Minibinder design against the Ig-like domain of human alpha-protein kinase 3

Target sequence: PQVIRKIRVEQFPDASGSLKLWCQFFNILSDSVLTWAKDQRPVGEVGRSAGDEGPAALAIVQASPVDCGVYRCTIHNEHGSASTDFCLS

Starting binder sequence: SMSKVEILKKYYQEGLENGNDRETLDAIADKAIAEVRENLDPDDDMSEEEIEEFAKNFKKSLYAAVEAYKSS

Here is the predicted structure of the unmutated complex.
């Protein structure tokens, strides 16, 4: 699998202070597992079917300074893995 | 306009249908990457080095897909 869009951050339009981190992978060969981590600690996991290249997203509800850190999204399958990191500050 | 995913899938299919040798697959991959470059989002901050690594890995993925297709 390959990164086709690195992690980006967007604010929700409702001015809630919530953030959406999202990225995208090309994953056509095999079913895969997507994992989100913060500071190398897993915070979420989801399965992906081969050919499902929709955005991978993580919501940070009402973001505050405690949410700062290094976020990583990794996709893994039998052919290898790919990841993208983003430092939220 | 086509998203990067739609572009890559289009050339993947062309490789499966027409990829009879390494030279042809390389040409298909080069076209795929050129079209992806033309459709980069202004907020996409992939460096030239990162785009080159992406291209190399796309070629490997294309070779693997064609080999699997021939075996099925």
């Amino acid at each position: 699998p390959q990164v086709i869009r690195k992690i980006r951050v967007e604010q929700f339009p409702d001015a809630s202070g919530s953030l959406k981190l999202w990225c995208q992978f090309f994953n056509i060969l095999s079913d895969s597992v997507l994992t989100w981590a913060k500071d190398q600690r897993p915070v979420g996991e989801v399965g992906r079917s081969a050919g499902d290249e929709g955005p991978a997203a993580l919501a940070i509800v009402q973001a505050s300074p405690v949410d700062c850190g290094v976020y990583r999204c990794t996709i893994h399958n039998e052919h290898g893995s790919a990841s993208t990191d983003f430092c939220l500050s | 306009s086509m998203s990067k995913v739609e572009i890559l899938k289009k050339y993947y299919q062309e490789g499966l249908e027409n990829g009879n040798d390494r030279e042809t697959l390389d040409a298909i991959a080069d076209k795929a990457i050129a079209e992806v470059r033309e459709n980069l989002d202004p907020d996409d901050d992939m460096s030239e080095e990162e785009i080159e690594e992406f291209a190399k890995n796309f070629k490997k993925s294309l070779y693997a897909a064609v080999e699997a297709y021939k075996s099925s």

All structures and effects on binding described here were computed predictions, not measurements.

Round 1 tried S61D, in the binder's third helix. The variant was predicted to bind the target better and was carried forward. Ser61 had only grazed target Ile28 and Leu29, whereas Asp61 hydrogen-bonded to target Gln2 and rested against Leu29. A carboxylate is a good acceptor for a glutamine amide, which probably helped, although contacts elsewhere also shifted.

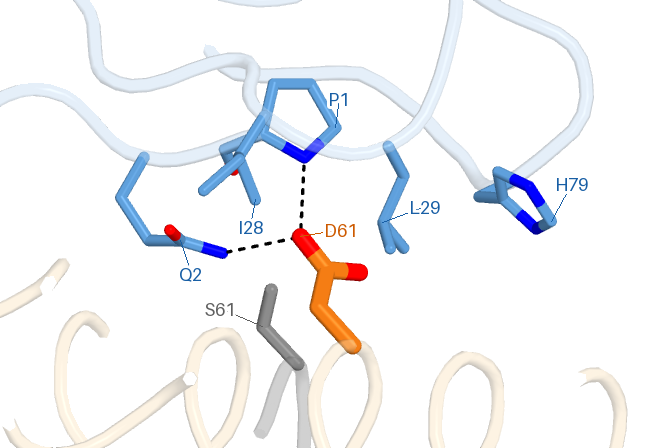
S61D near target Gln2, Ile28 and Leu29, with the old side chain in gray, the new one in orange and target residues in blue. These views use one predicted model apiece and draw its polar contacts as dashes; some don't hold up in repeat predictions, and the text doesn't count them.

Round 2 made the swap N57S, one turn earlier in that helix. Compared with the best design so far, it produced tighter predicted binding and was kept. Asn57 had lain against target Gln2 and hydrogen-bonded to it through the backbone. Ser57 retained this and added hydrogen bonds to Gln2 and to the backbone of target Pro1. The short hydroxyl side chain seemed a better fit for the start of the target chain.

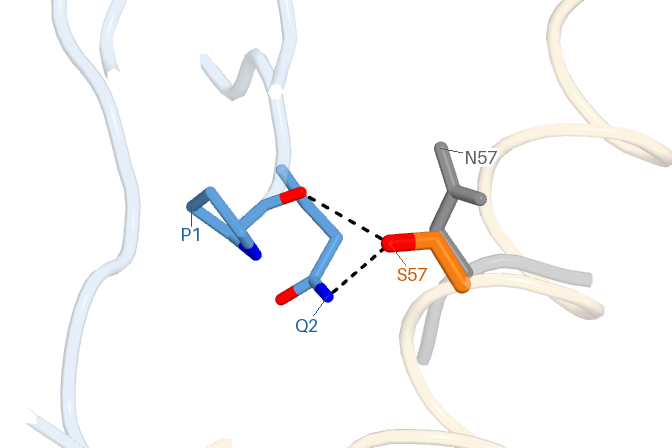
N57S beside target Pro1 and Gln2.

Round 3 tested F54M, also in helix 3. It was a keeper, with better binding predicted. Phe54 had covered target Gln2, Val3 and Ile4, while Met54 touched only Gln2, but binder Met46 now settled against target Ile4 and Lys6. Replacing a rigid ring with a flexible chain may have made room for the binder's loop to approach the strand.

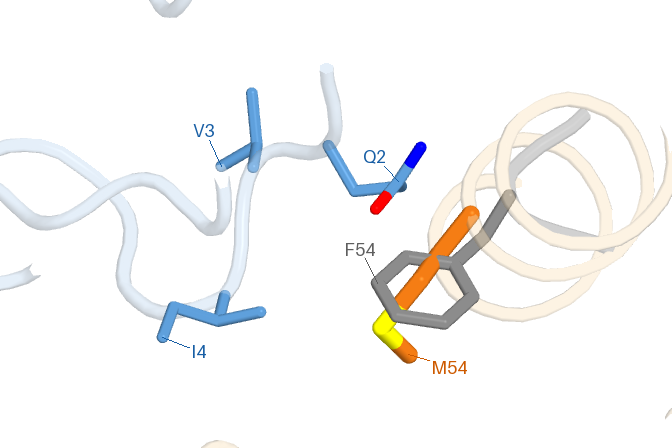
F54M alongside target Gln2, Val3 and Ile4.

Round 4 tried D43E, in the binder loop before helix 3. The variant was predicted to bind about as well and was not adopted. Asp43 had made a backbone hydrogen bond to target Arg8, and Glu43 formed a salt bridge with it instead. Exchanging one polar contact for another apparently gained nothing.

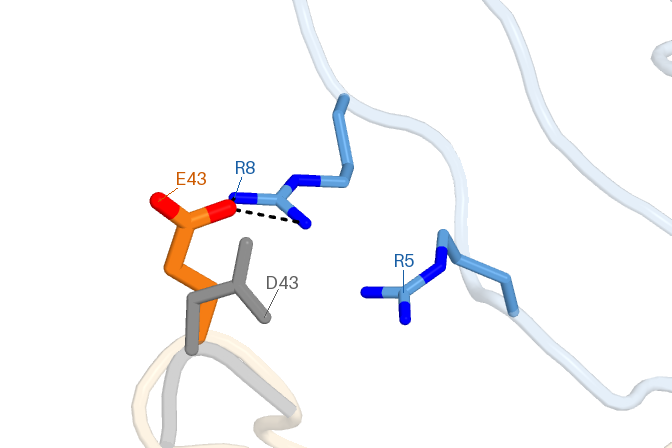
D43E near target Arg5 and Arg8.

Round 5 introduced V5W in the binder's first helix. It gave tighter modelled binding and joined the best design so far. Val5 had touched target Phe26 and Glu53; Trp5 reached these as well as Ile4, Ile28 and Gly51. The broad indole ring probably buried more of this largely nonpolar patch, outweighing the loss of the salt bridge from binder Lys9 to target Glu53.

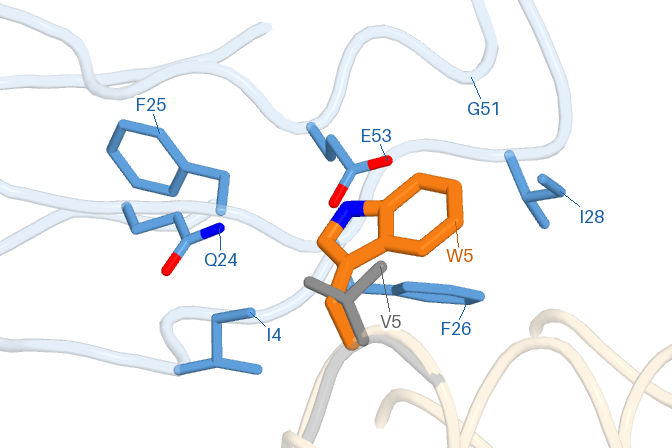
V5W among target Ile4, Phe26, Ile28, Gly51 and Glu53.

Round 6 tested E50D in helix 3. It brought no predicted gain or loss, so Glu50 stayed. Either acid lay against target Lys6 and formed a salt bridge with it, suggesting that the flexible lysine could accommodate both lengths.

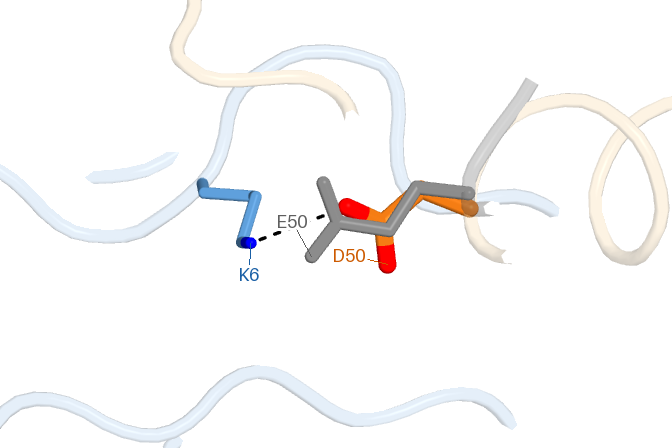
E50D next to target Lys6.

Round 7 tried A55G, in the same helix. The variant was expected to bind about as well and was set aside. Neither alanine nor glycine had a lasting contact with the target. Glycine usually destabilizes a helix, but no cost showed in the binding prediction.

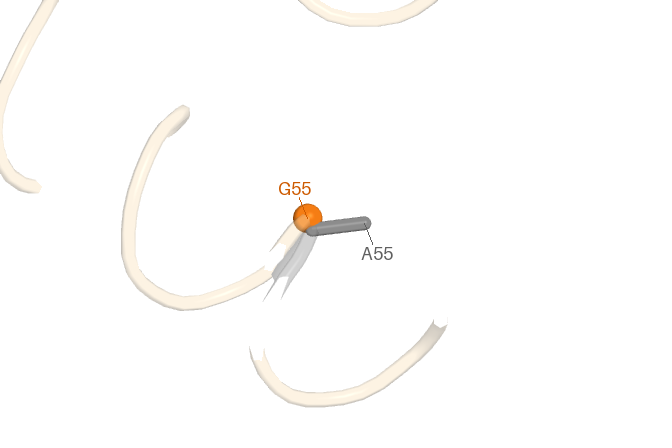
A55G, with no target residue close enough to be drawn.

Round 8 combined W5T/F58L, in helices 1 and 3. Against the best design so far, the pair produced far looser predicted binding and was discarded. Thr5 kept only target Phe26 and Glu53 from the patch that tryptophan had covered. Binder Phe58 had leaned on target Gln2 and Phe26, but Leu58 merely brushed Gln2. The return of the salt bridge between binder Lys9 and target Glu53 did not compensate. Stripping aromatic cover from around target Phe26 was the likely cause, though the share of each swap was unknown.

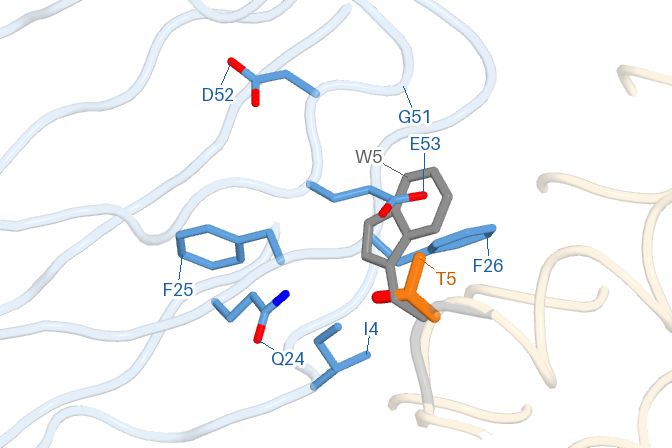
W5T, from the W5T/F58L pair, near target Ile4, Phe26, Gly51 and Glu53.

Round 9 tested L8H in helix 1. It was dropped, with worse binding predicted. Both Leu8 and His8 sat against target Phe26, so the contacts alone did not explain the loss. Histidine is more polar and may have been costlier to bury beside that ring.

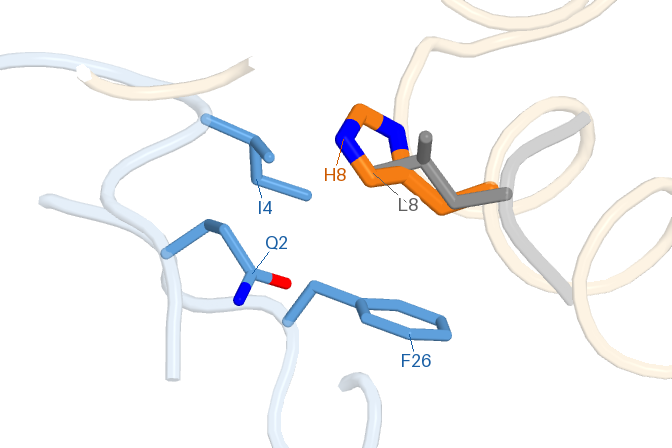
L8H near target Gln2, Ile4 and Phe26.

Round 10 paired K4P/D43E, in helix 1 and the loop. The variant was predicted to bind better, and both swaps were carried forward. Binder Lys4 had touched target Ile4 and hydrogen-bonded to its backbone, but had also held a positive charge near target Arg5. Pro4 kept the packing without the repulsion, in a first helical turn where proline is usually tolerated.

In the loop, Asp43 had by this stage been forming salt bridges with target Arg5 and Arg8, whereas Glu43 hardly reached Arg8. Its neighbors engaged instead: binder Asp41 paired with Arg8, and Asp44 met Arg5 and the backbone of target Lys6. The neutral result for D43E in round 4 pointed toward proline as the useful swap, but that was on an earlier design, and K4P was never tested alone.

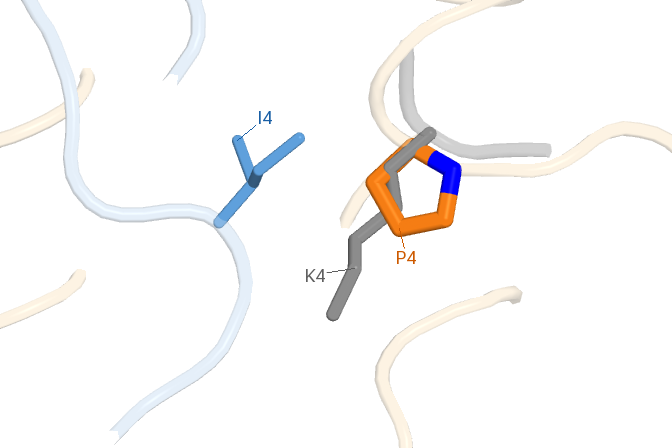
K4P, from the K4P/D43E pair, beside target Ile4.

Round 11 combined W5L/M46D, in helix 1 and the loop. The pair gave looser computed binding and was not kept. Leu5 still touched target Ile4, Phe26 and Glu53 but missed Gly51. Binder Met46 had lain along target Val3, Ile4 and Lys6, and Asp46 traded all that for a salt bridge to Lys6. The added charge pairing apparently could not replace the lost packing, though either swap might have been responsible.

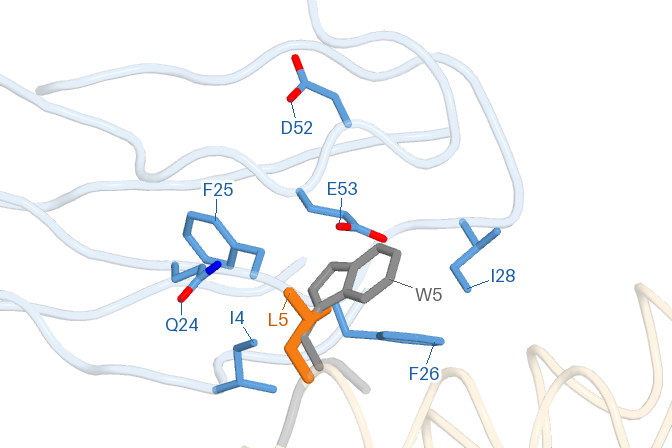
W5L, from the W5L/M46D pair, near target Ile4, Phe26 and Glu53.

Round 12 tested A65Q, late in helix 3. It was rejected, as the variant was expected to bind worse. Ala65 had barely reached target Leu29, and Gln65 pressed against it, but binder Phe58 lost touch with target Gln2 and binder Asp44 stopped packing against target Lys6. The larger side chain may have nudged the binder out of position.

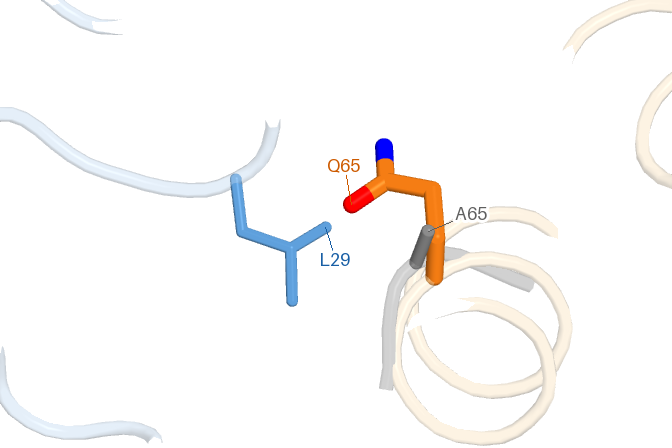
A65Q beside target Leu29.

Round 13 tried Y12V in helix 1. The variant was predicted to bind about as well, and Tyr12 remained. Tyrosine had rested on target Ile28, while valine touched both Phe26 and Ile28. A small nonpolar side chain seemed sufficient here, with no evident need for the ring or hydroxyl.

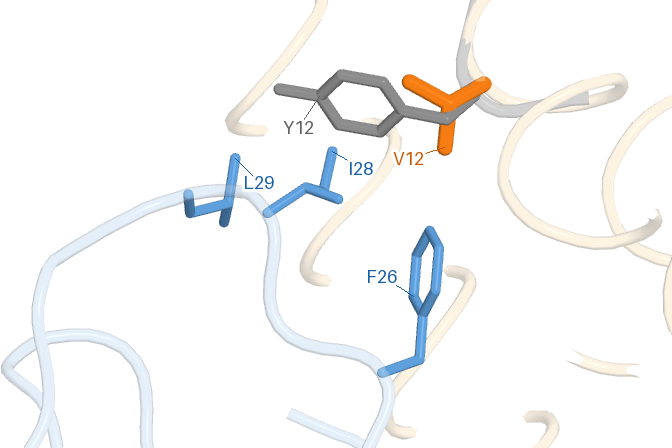
Y12V near target Phe26, Ile28 and Leu29.

Round 14 made the swap A65I in helix 3. Compared with the best design so far, it produced much looser predicted binding and was dropped. Alanine's faint contact with target Leu29 disappeared, and Ile65 found no stable partner. Binder Trp5 also came away from target Gly51 and Glu53, while binder Tyr12 picked up target Asn27. As with glutamine, extra bulk at this position may have shifted how the binder sat.

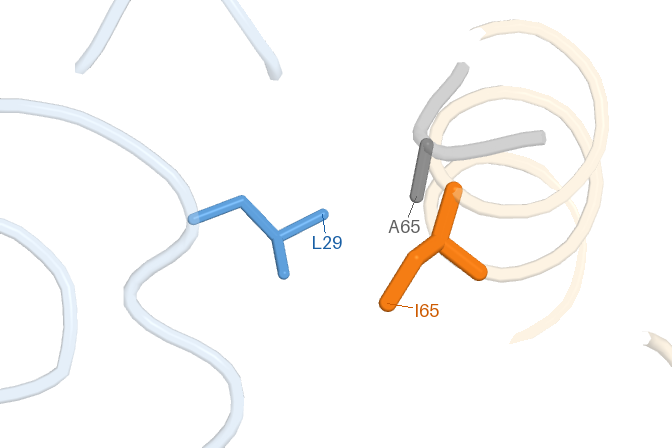
A65I near target Leu29.

Round 15 tested K9R in helix 1. There was neither gain nor loss in predicted binding, so Lys9 stayed. Both side chains lay against target Phe26, and neither formed a salt bridge. Their similar long stems probably served equally well.

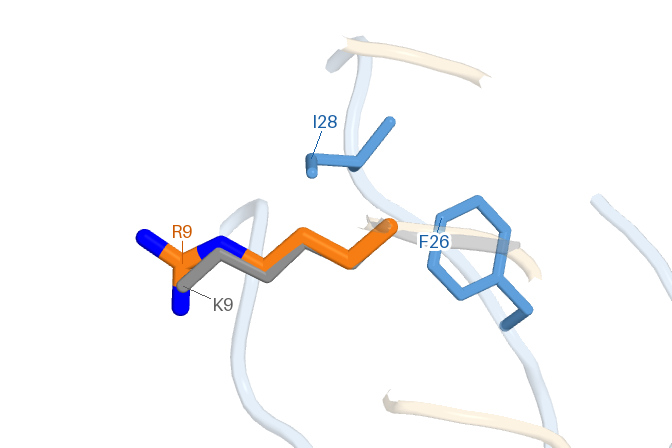
K9R near target Phe26 and Ile28.

Round 16 tried D44N in the loop. The variant was modelled as binding about as well and was not taken up. Asp44 had packed against target Arg5 and Lys6, hydrogen-bonded to the Lys6 backbone and formed a salt bridge with Arg8. Asn44 lost the salt bridge but bonded to the backbone of both target Ile4 and Lys6. Binder Asp41 also let go of Arg8, while binder Asp45 paired with Lys6. The acid-rich loop seemed able to compensate by changing partners.

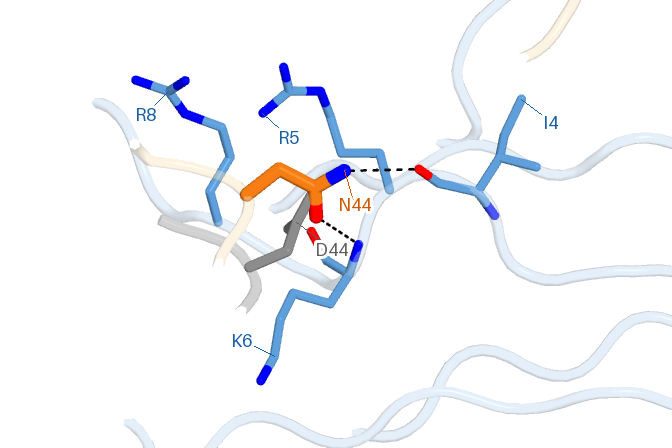
D44N along target Ile4, Arg5, Lys6 and Arg8.

Round 17 made the reverse swap S57N in helix 3. It produced looser predicted binding, and serine was retained. Asn57 still lay against target Gln2 with a backbone hydrogen bond, but lost serine's additional bonds to Gln2 and the target Pro1 backbone. This mirrored round 2 and supported the inference that those bonds mattered.

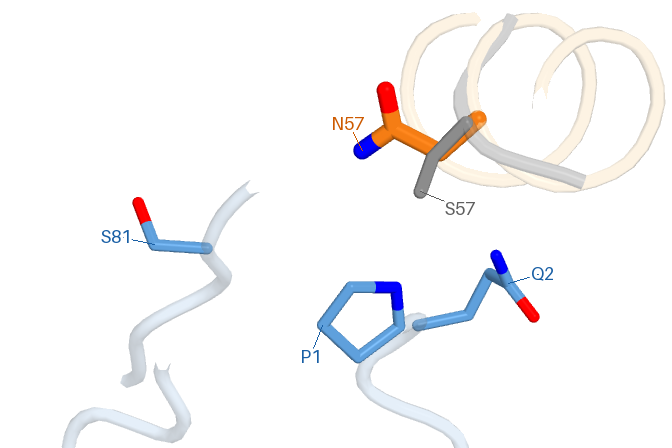
S57N near target Pro1, Gln2 and Ser81.

Round 18 combined Y12M/E50Q, in helices 1 and 3. The pair was dropped, with far worse binding predicted. Met12 contacted target Phe26 and Asn27 in place of Ile28, and Gln50 offered target Lys6 only a hydrogen bond where glutamate had supplied packing and a salt bridge. Binder Pro4 also left target Ile4, and binder Trp5 left target Gly51 and Glu53. The tolerated swaps Y12V and E50D had preserved the Ile28 contact and the negative charge respectively, so either loss could have mattered.

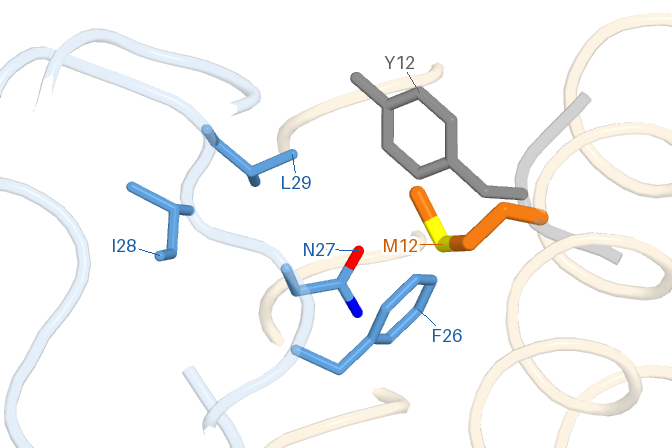
Y12M, from the Y12M/E50Q pair, near target Phe26, Asn27 and Ile28.

The best design overall came from round 10. It carried K4P/V5W/D43E/F54M/N57S/S61D and was predicted to bind far better than the start, with a confidently modelled interface.

Final binder sequence: SMSPWEILKKYYQEGLENGNDRETLDAIADKAIAEVRENLDPEDDMSEEEIEEMAKSFKKDLYAAVEAYKSS

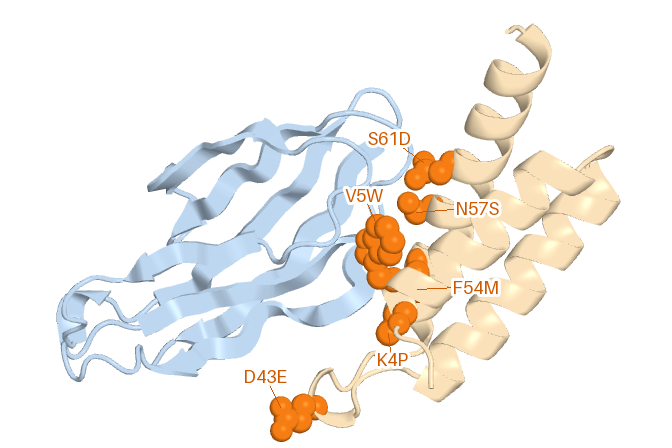
The final complex, with the target in pale blue, the binder in pale orange and the side chains that differ from the start as orange spheres.

The predictions favored nonpolar cover over target Ile4, Phe26 and Ile28. On the binder, that meant a large aromatic at position 5, leucine rather than histidine at 8, a long side chain at 9 and tyrosine or valine at 12. Phe58 and Met46 added packing, though they were only replaced in paired swaps, and methionine was preferred to phenylalanine at 54. At the start of the target chain, around Pro1 and Gln2, the predictions favored short hydrogen-bonding side chains, namely binder Ser57 and Asp61.

Facing target Arg5, Lys6 and Arg8, the favored designs had an acidic loop, with Asp41 and either Asp44 or Asn44, plus an acid of either length at 50. The best also had uncharged proline in place of lysine at binder position 4. The predictions argued against enlarging binder Ala65, restoring asparagine at 57, and making combined swaps that gave up packing on the target's nonpolar patch, even when they gained a salt bridge.